Minibinder design against a ubiquitin-like domain-containing protein

The surface that the binder covers is a mostly helical patch in the C-terminal half of the target, a ubiquitin-like domain-containing protein from Endopterygota. Phenylalanines, leucines and an isoleucine make much of it hydrophobic, with charged and polar side chains alongside.

Target sequence: MQITIKVLKGQDCLLEVLPTSTILEVKQQIEGELQISAANQKLLLMGRPLNNDQTIASYPNIKQGTKLNLVVMKPCLRDSILRGFRKHFPEQQSERLTNEFMADFERKLTEQSLDDLERFADSIVSRVPT

Starting binder sequence: NFALPGGSFAHLLINLYRAGIASKKQAKDLFDEIMDALDDQWPEDSEDDSEERRAARRAMRRMKRDFEEFLNQ

Backbone model:
């Protein structure tokens, strides 16, 4: 049967699916068509999320010409960073580099505020002794 | 050996290049991937005006400047 995948910021996508297709398999078809990882997809029927482990047939409201909404979830930042490192390095090294990046970047988010305060305090101290 | 006490992510990539672990092209491709991931987390046109977002965008701009200076060597 044909169903329509409605994408918030893109063109609708037509998919051919079977009643025996799982929702996960449908998301994998969408991944091939739209280059969106199945893990980052949330399929909705009339506002209700579809469970990956269920089949198309388990949802009686899914039939020929049914429109499903696709919500693209942002990946966890760490997962996105790790995926980048994995393209270039072995898995163990990629994990280590990801951990180092996450620690450094999170520290910089905090350090920006503390660094501003430290520069202000240092400016006050420097003005006094001369 | 990849720890960055007081350093930046751009310096991590530069050190990988200098150690022969990554080519200049790999370092650039990796930098672009990481910057895209950060931009997805804190989009430039977001309505979020939190201090965290502003700090993230500032850090991203500094990382980009430092890495571009390396590329132009």
């Amino acid at each position: 049967m044909q169903i329509t995948i409605k994408v918030l910021k893109g063109q609708d996508c037509l998919l051919e699916v079977l009643p025996t297709s799982t929702i996960l398999e449908v998301k994998q078809q969408i991944e091939g068509e739209l280059q969106i990882s199945a893990a980052n997809q949330k399929l909705l029927l009339m506002g209700r999320p579809l469970n990956n482990d269920q089949t198309i047939a388990s949802y009686p409201n899914i039939k020929q010409g049914t429109k499903l909404n696709l919500v693209v979830m942002k990946p966890c930042l760490r997962d996105s960073i790790l995926r980048g490192f994995r393209k270039h390095f072995p898995e163990q090294q990629s994990e280590r580099l990801t951990n180092e990046f996450m620690a450094d970047f999170e520290r910089k988010l905090t350090e920006q505020s503390l660094d501003d305060l430290e520069r202000f305090a240092d400016s006050i101290v420097s003005r006094v002794p001369t | 050996n990849f720890a960055l006490p007081g350093g930046s992510f751009a310096h991590l990539l530069i050190n990988l290049y200098r150690a022969g672990i990554a080519s200049k092209k790999q370092a650039k491709d990796l930098f672009d991937e990481i910057m895209d991931a950060l931009d997805d987390q804190w989009p430039e046109d977001s309505e979020d005006d939190s201090e965290e977002r502003r700090a993230a965008r500032r850090a991203m701009r500094r990382m980009k400047r430092d890495f571009e200076e390396f590329l132009n060597q």

The binder has 73 residues, forming an N-terminal loop and three helices. At the start, its helix 1 lies against target F85, F89, L97 and F101, helix 2 runs from target H88 to L77, and helix 3 meets target F105, L109 and Q112. Every structure and binding outcome here is a computed prediction, with nothing measured by experiment. Each mutant is made from the running best and compared with it, beginning with the starting design.

Mutant 1. With F9D, I34Y and L38G together, computed binding goes down. In the running best, binder F9 on helix 1 rests on target F85 and F101. On helix 2, I34 touches target I81 and F101, and L38 touches target L77, F101 and F105. The mutant cannot be placed reliably on the target, so its contacts are unknown. Bringing a charge and a hydroxyl to this hydrophobic patch while removing a leucine side chain offers several plausible causes, which cannot be separated here.

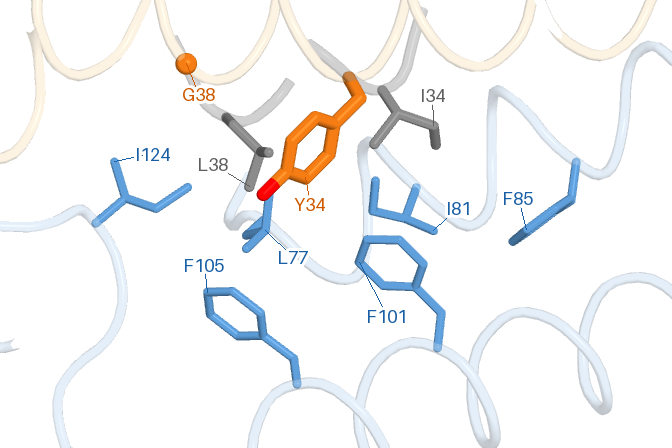
I34Y and L38G near target L77, I81, F85, F101 and F105, with old side chains in gray, new ones in orange and target residues in blue. Only one of the repeated predictions is pictured each time, with dashes for its possible hydrogen bonds; the text counts only contacts that most of the models share.

Mutant 2. Pairing I34Y with R58N lowers computed binding, and the predicted arrangement is again uncertain. Binder R58 on helix 3 only grazes target Q112, whereas I34 sits against target I81 and F101. The tyrosine is therefore the likelier cause, perhaps because burying a hydroxyl without a hydrogen-bond partner is costly.

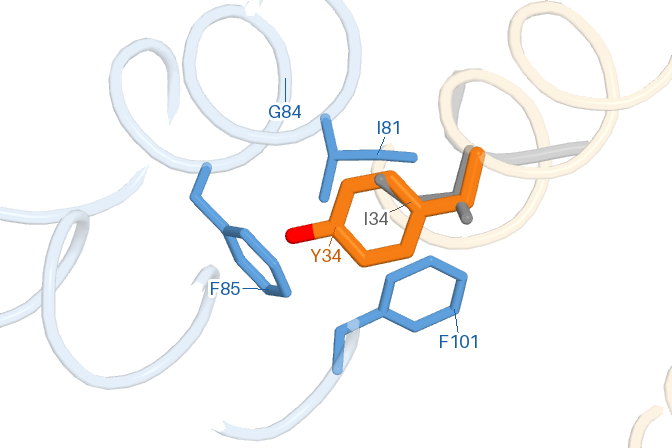
I34Y, overlaid on the earlier design's pose, with target I81, G84, F85 and F101.

Mutant 3. D40W and E52L leave computed binding about the same. On binder helix 2, D40 hardly reaches target K74, while tryptophan lies against K74 and P75. On helix 3, L52 firms up a marginal contact with target L109. Elsewhere, binder L12 trades target L97 for F101, and A55 leaves target Q112. The added packing brings no net benefit, and the starting design remains the running best.

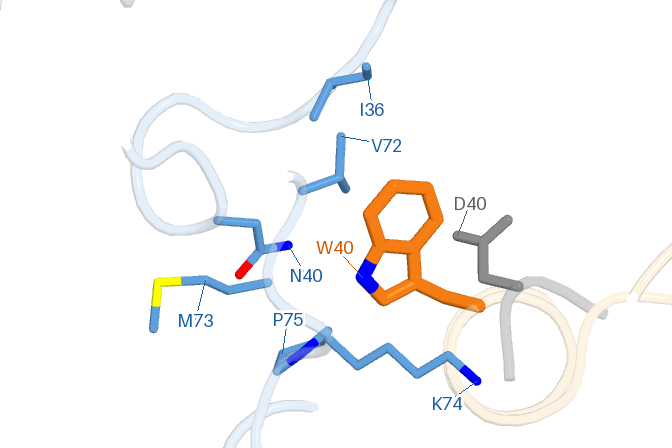
D40W with target V72, M73, K74 and P75.

Mutant 4. After F2D and E51M, computed binding is essentially unchanged. The binder's N-terminal loop loses the contact between F2 and target L97, while position 51 on helix 3, previously without a steady partner, reaches target Q112 and L114. The loss and gain may cancel, or both may matter little. Neither substitution is kept.

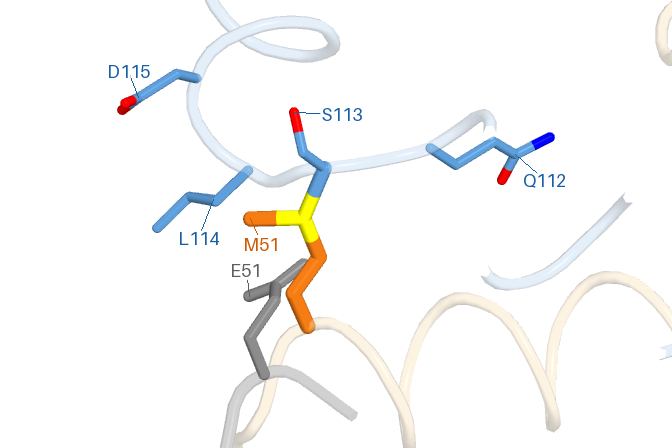
E51M with target Q112, S113, L114 and D115.

Mutant 5. The substitutions are L12I and I34L, and computed binding goes up. Binder L34 retains target I81 and F101 and adds F85, while position 12 on helix 1 moves from target L97 to E100. The backbones of binder G7 and F9 gain hydrogen bonds to target R107 and D104, respectively, although some packing is lost elsewhere. Leucine and isoleucine differ only in branching, so the gain probably reflects shape, at either position or both. This mutant becomes the running best.

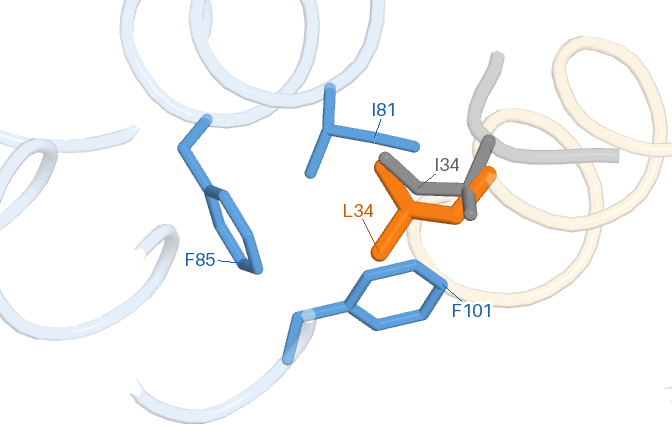
I34L with target I81, F85 and F101.

Mutant 6. A3Y, S8Y and W42L send computed binding sharply down. All three positions lie in binder loops. Beforehand, A3 contacts target E100, S8 brushes target D104 and K108, and W42 covers target L77 and F105. No dependable complex is predicted for the mutant. The tyrosines may crowd the N-terminal loop, or leucine may be too small to replace the tryptophan.

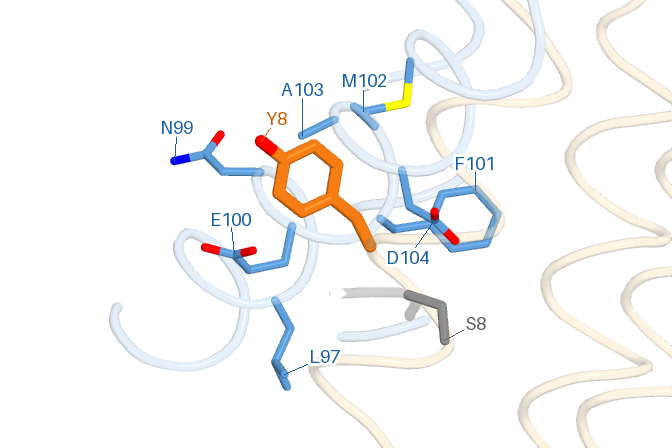
S8Y, overlaid on the earlier design's pose, with target E100, F101 and D104.

Mutant 7. When W42L is combined with A56F, computed binding drops steeply, and the binder's placement is unresolved. Binder A56 on helix 3 lies at the fringe of target F105 and L109, where a phenyl ring may not fit. Two large losses now share W42L, suggesting that target L77 and F105 favor the broad indole ring, though neither mutant tests this alone.

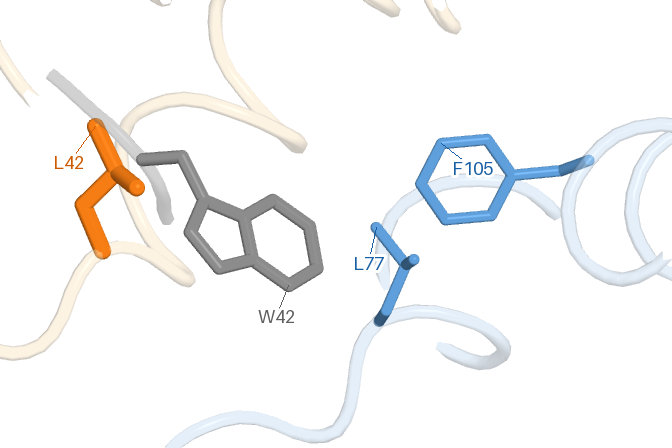
W42L with target L77 and F105.

Mutant 8. With A59D and M63L on helix 3, computed binding goes far down. Binder A59 faces target F105, K108 and L109, and M63 lies on target F101, F105 and K108. The mutant gives no trustworthy contacts to compare. A carboxylate pressed against F105 and L109 is probably unfavorable even with a lysine nearby, and branched leucine may also fit less well than flexible methionine.

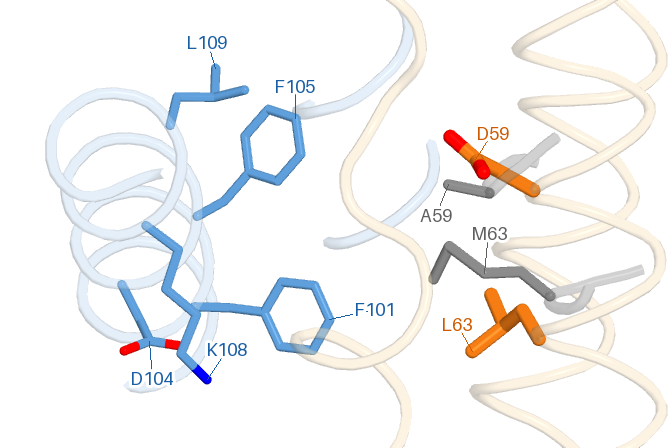
M63L and A59D with target F101, D104, F105, K108 and L109.

Mutant 9. A37F alone causes a large fall in computed binding. Binder A37 on helix 2 makes only glancing contact with target L77, S80 and I81, yet with phenylalanine there, no convincing bound arrangement emerges. The helices probably pass too close to admit a ring. Light contact does not always mean spare room. Mutant 5 is still the running best.

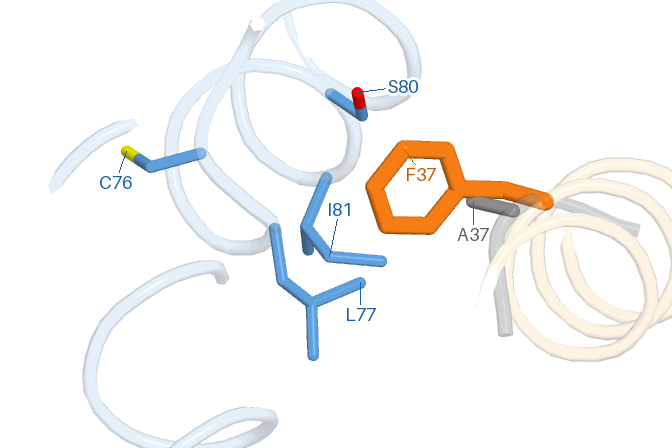
A37F, overlaid on the earlier design's pose, with target C76, L77, S80 and I81.

Mutant 10. F9P alone causes a large rise in computed binding. Near the start of binder helix 1, F9 touches target F85, F101 and D104 and makes a backbone hydrogen bond to D104. Proline gives up that bond and F85, and the binder shifts so that P9 sits against target F101, D104, F105 and K108. Binder F2 regains target L97, and the backbones of F2 and A3 hydrogen-bond to target E100, while binder M35 and L38 leave target F101. Proline often suits the first turn of a helix, and its rigidity may help position the preceding loop. This is the new running best.

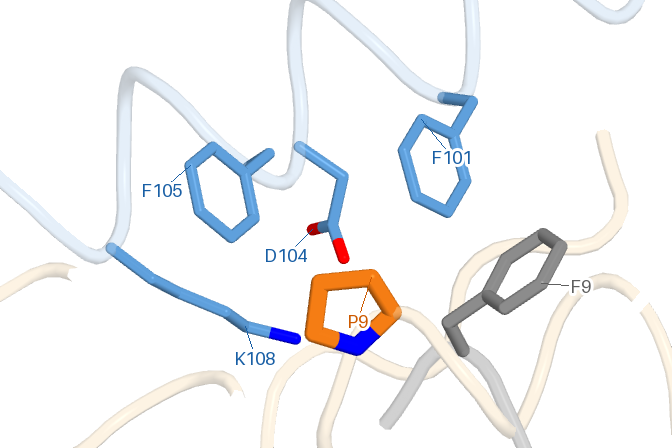
F9P, with the old binder overlaid on the new pose, beside target F101, D104, F105 and K108.

Mutant 11. Combining L4S with A59L takes computed binding up. In the shifted pose, binder A59 touches only target F105, whereas leucine also reaches K108 and L109. Binder position 4 keeps its backbone hydrogen bond to target K108, and P9 loses target D104. Fuller hydrophobic packing at 59 is the likelier explanation, consistent with the loss in the mutant carrying aspartate there, but serine may contribute. Both substitutions are carried forward.

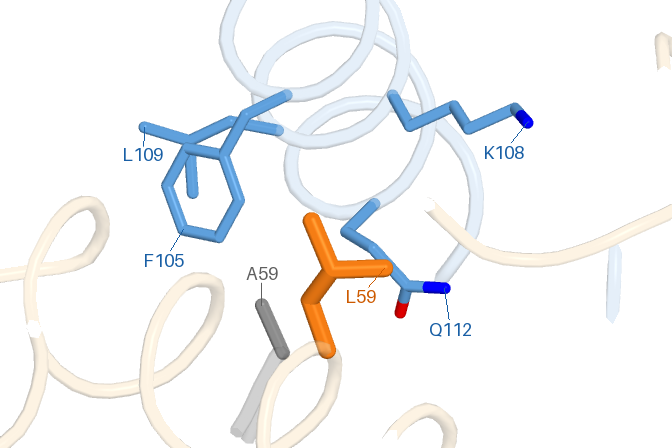
A59L with target F105, K108, L109 and Q112.

Mutant 12. With A3T and E52H, computed binding holds roughly level. Binder T3 stays against target D104 but lacks the alanine's backbone hydrogen bond to target E100, while H52 engages target L109 more fully than glutamate does. Binder P9 regains target D104 as I12 loses both D104 and E100. These exchanges appear to balance, and the running best stands.

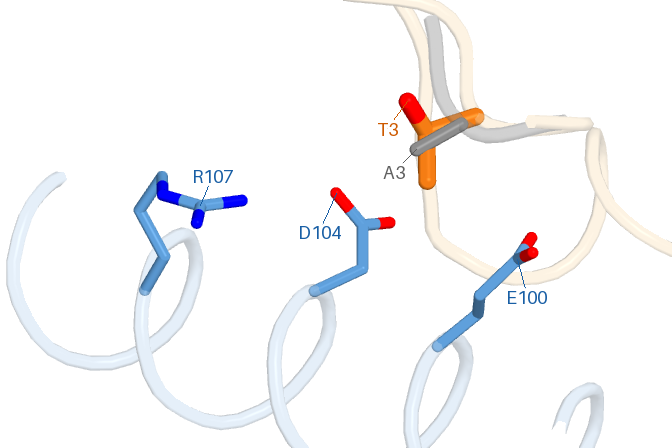
A3T with target E100, D104 and R107.

Mutant 13. I12F, L34I and E51I make little difference to computed binding. Binder F12 adds target F85 and L97 and releases D104, while I34 gives up target F85. Binder I51 contacts target S113 and removes a negative charge near target D116. However, the backbone bonds from binder F2 and A3 to target E100 disappear, as does the contact of L16 with target F89. Gains may be offset by losses, and none of these substitutions is adopted here.

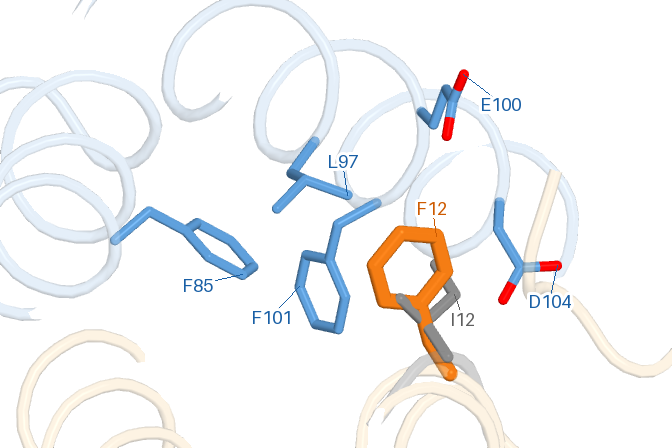
I12F with target F85, L97, E100, F101 and D104.

Mutant 14. With N1S, E33S and E51I, computed binding goes up. Binder S1 hydrogen-bonds to target E100, which N1 only skims. On helix 2, S33 replaces the glutamate's salt bridge to target K87 with a hydrogen bond, while binder D29 takes over the salt bridge and also bonds to target H88. Binder I51 again removes the like charge near target D116 and now lies on target S113 and L117. Each change is chemically plausible, but none is isolated. All three enter the running best.

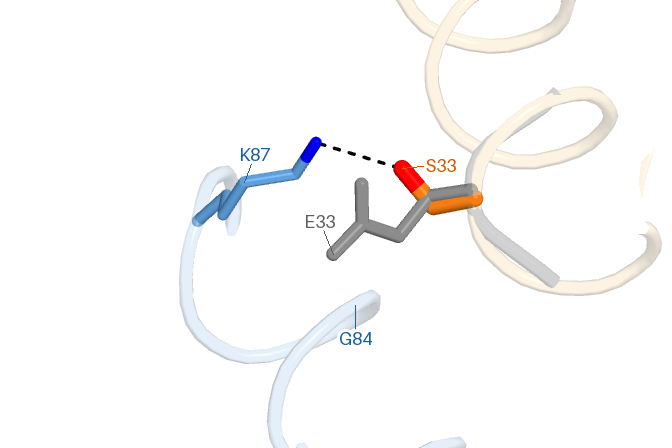
E33S with target G84 and K87.

Mutant 15. D29P and L38G, both on binder helix 2, drive computed binding far down. P29 loses the salt bridge to target K87 and scarcely meets H88. G38 loses target F105 and retains only a trace of contact with L77. Binder Q26, S33 and L34 also lose their contacts with target H88, K87 and F85, respectively. Proline and glycine both tend to destabilize the middle of a helix, which may explain why the damage spreads. The mutant is set aside.

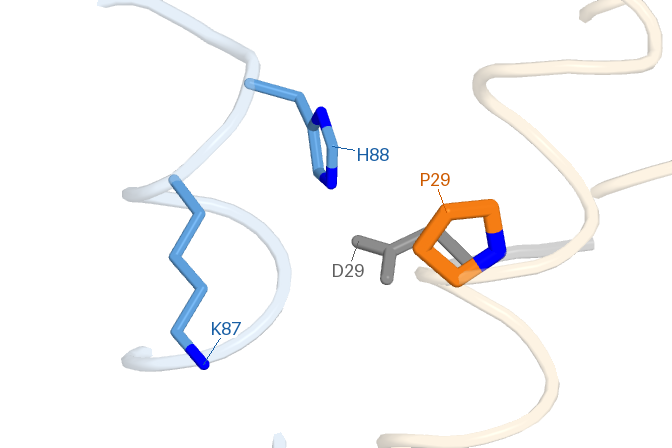
D29P with target K87 and H88.

Mutant 16. Following P5I and D40L, computed binding stays about where it is. Binder loop position 5 remains at the margin of target K108, and position 40 exchanges a faint contact with target K74 for packing against P75. As with tryptophan at 40, extra hydrophobic contact at this edge seems to add little. Neither substitution is kept.

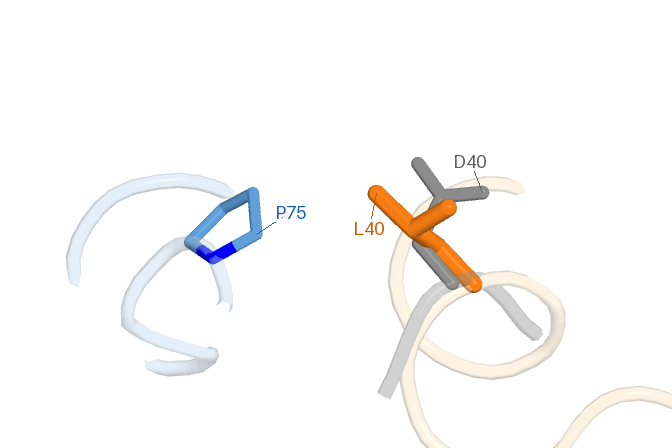
D40L with target P75.

Mutant 17. S4Q, G7Q and L34F produce no clear change in computed binding, so the running best stands. Binder positions 4 and 7 still hydrogen-bond to target K108 through the backbone, which may explain their tolerance. Binder F34 meets target I81, F85 and F101 just as leucine does, although binder L16 and L30 lose target F89. Since a phenyl ring is accommodated, the earlier losses with tyrosine may reflect its hydroxyl more than its size, though the surrounding design has changed.

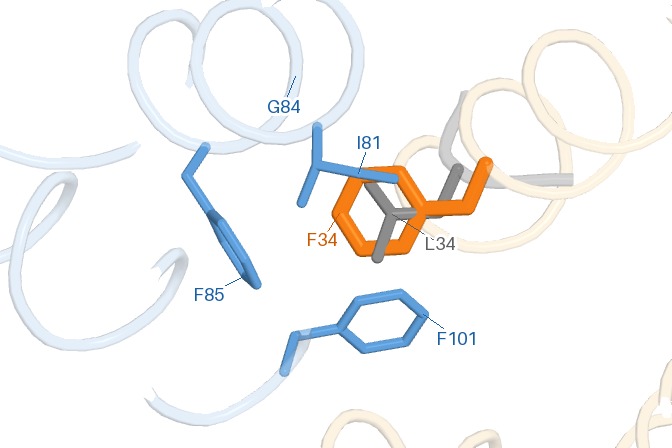
L34F with target I81, G84, F85 and F101.

The best design overall is mutant 14, which differs from the start by N1S, L4S, F9P, L12I, E33S, I34L, E51I and A59L. Its computed binding is far above that of the starting design, and its interface is predicted with confidence.

Final binder sequence: SFASPGGSPAHILINLYRAGIASKKQAKDLFDSLMDALDDQWPEDSEDDSIERRAARRLMRRMKRDFEEFLNQ

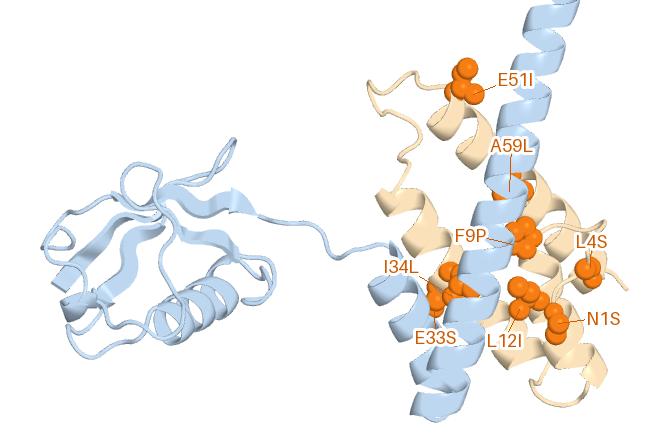
The whole final complex, with the target in pale blue, the binder in pale orange and side chains that differ from the start as orange spheres.

The predictions favor a binder that covers target L77, I81, F85, F101, F105 and L109 with well-fitted hydrophobic side chains. Binder P9, L34, L38, W42, L59 and M63 carry this core. Proline at 9 has the clearest support, while the case for a hydrophobe without a hydroxyl at 34, leucines at 38 and 59, tryptophan at 42 and methionine at 63 rests on combined substitutions. Around the core, the favored design hydrogen-bonds to target E100 and K108 through its N-terminal loop, offers D29 and S33 as polar partners at target K87 and H88, and places uncharged I51 near target D116.

The predictions argue against a bulky ring at binder position 37 and, less directly, against aspartate at 9 or 59 and proline or glycine within helix 2. Added hydrophobic contact at binder positions 40 and 52 brings no evident gain in computed binding.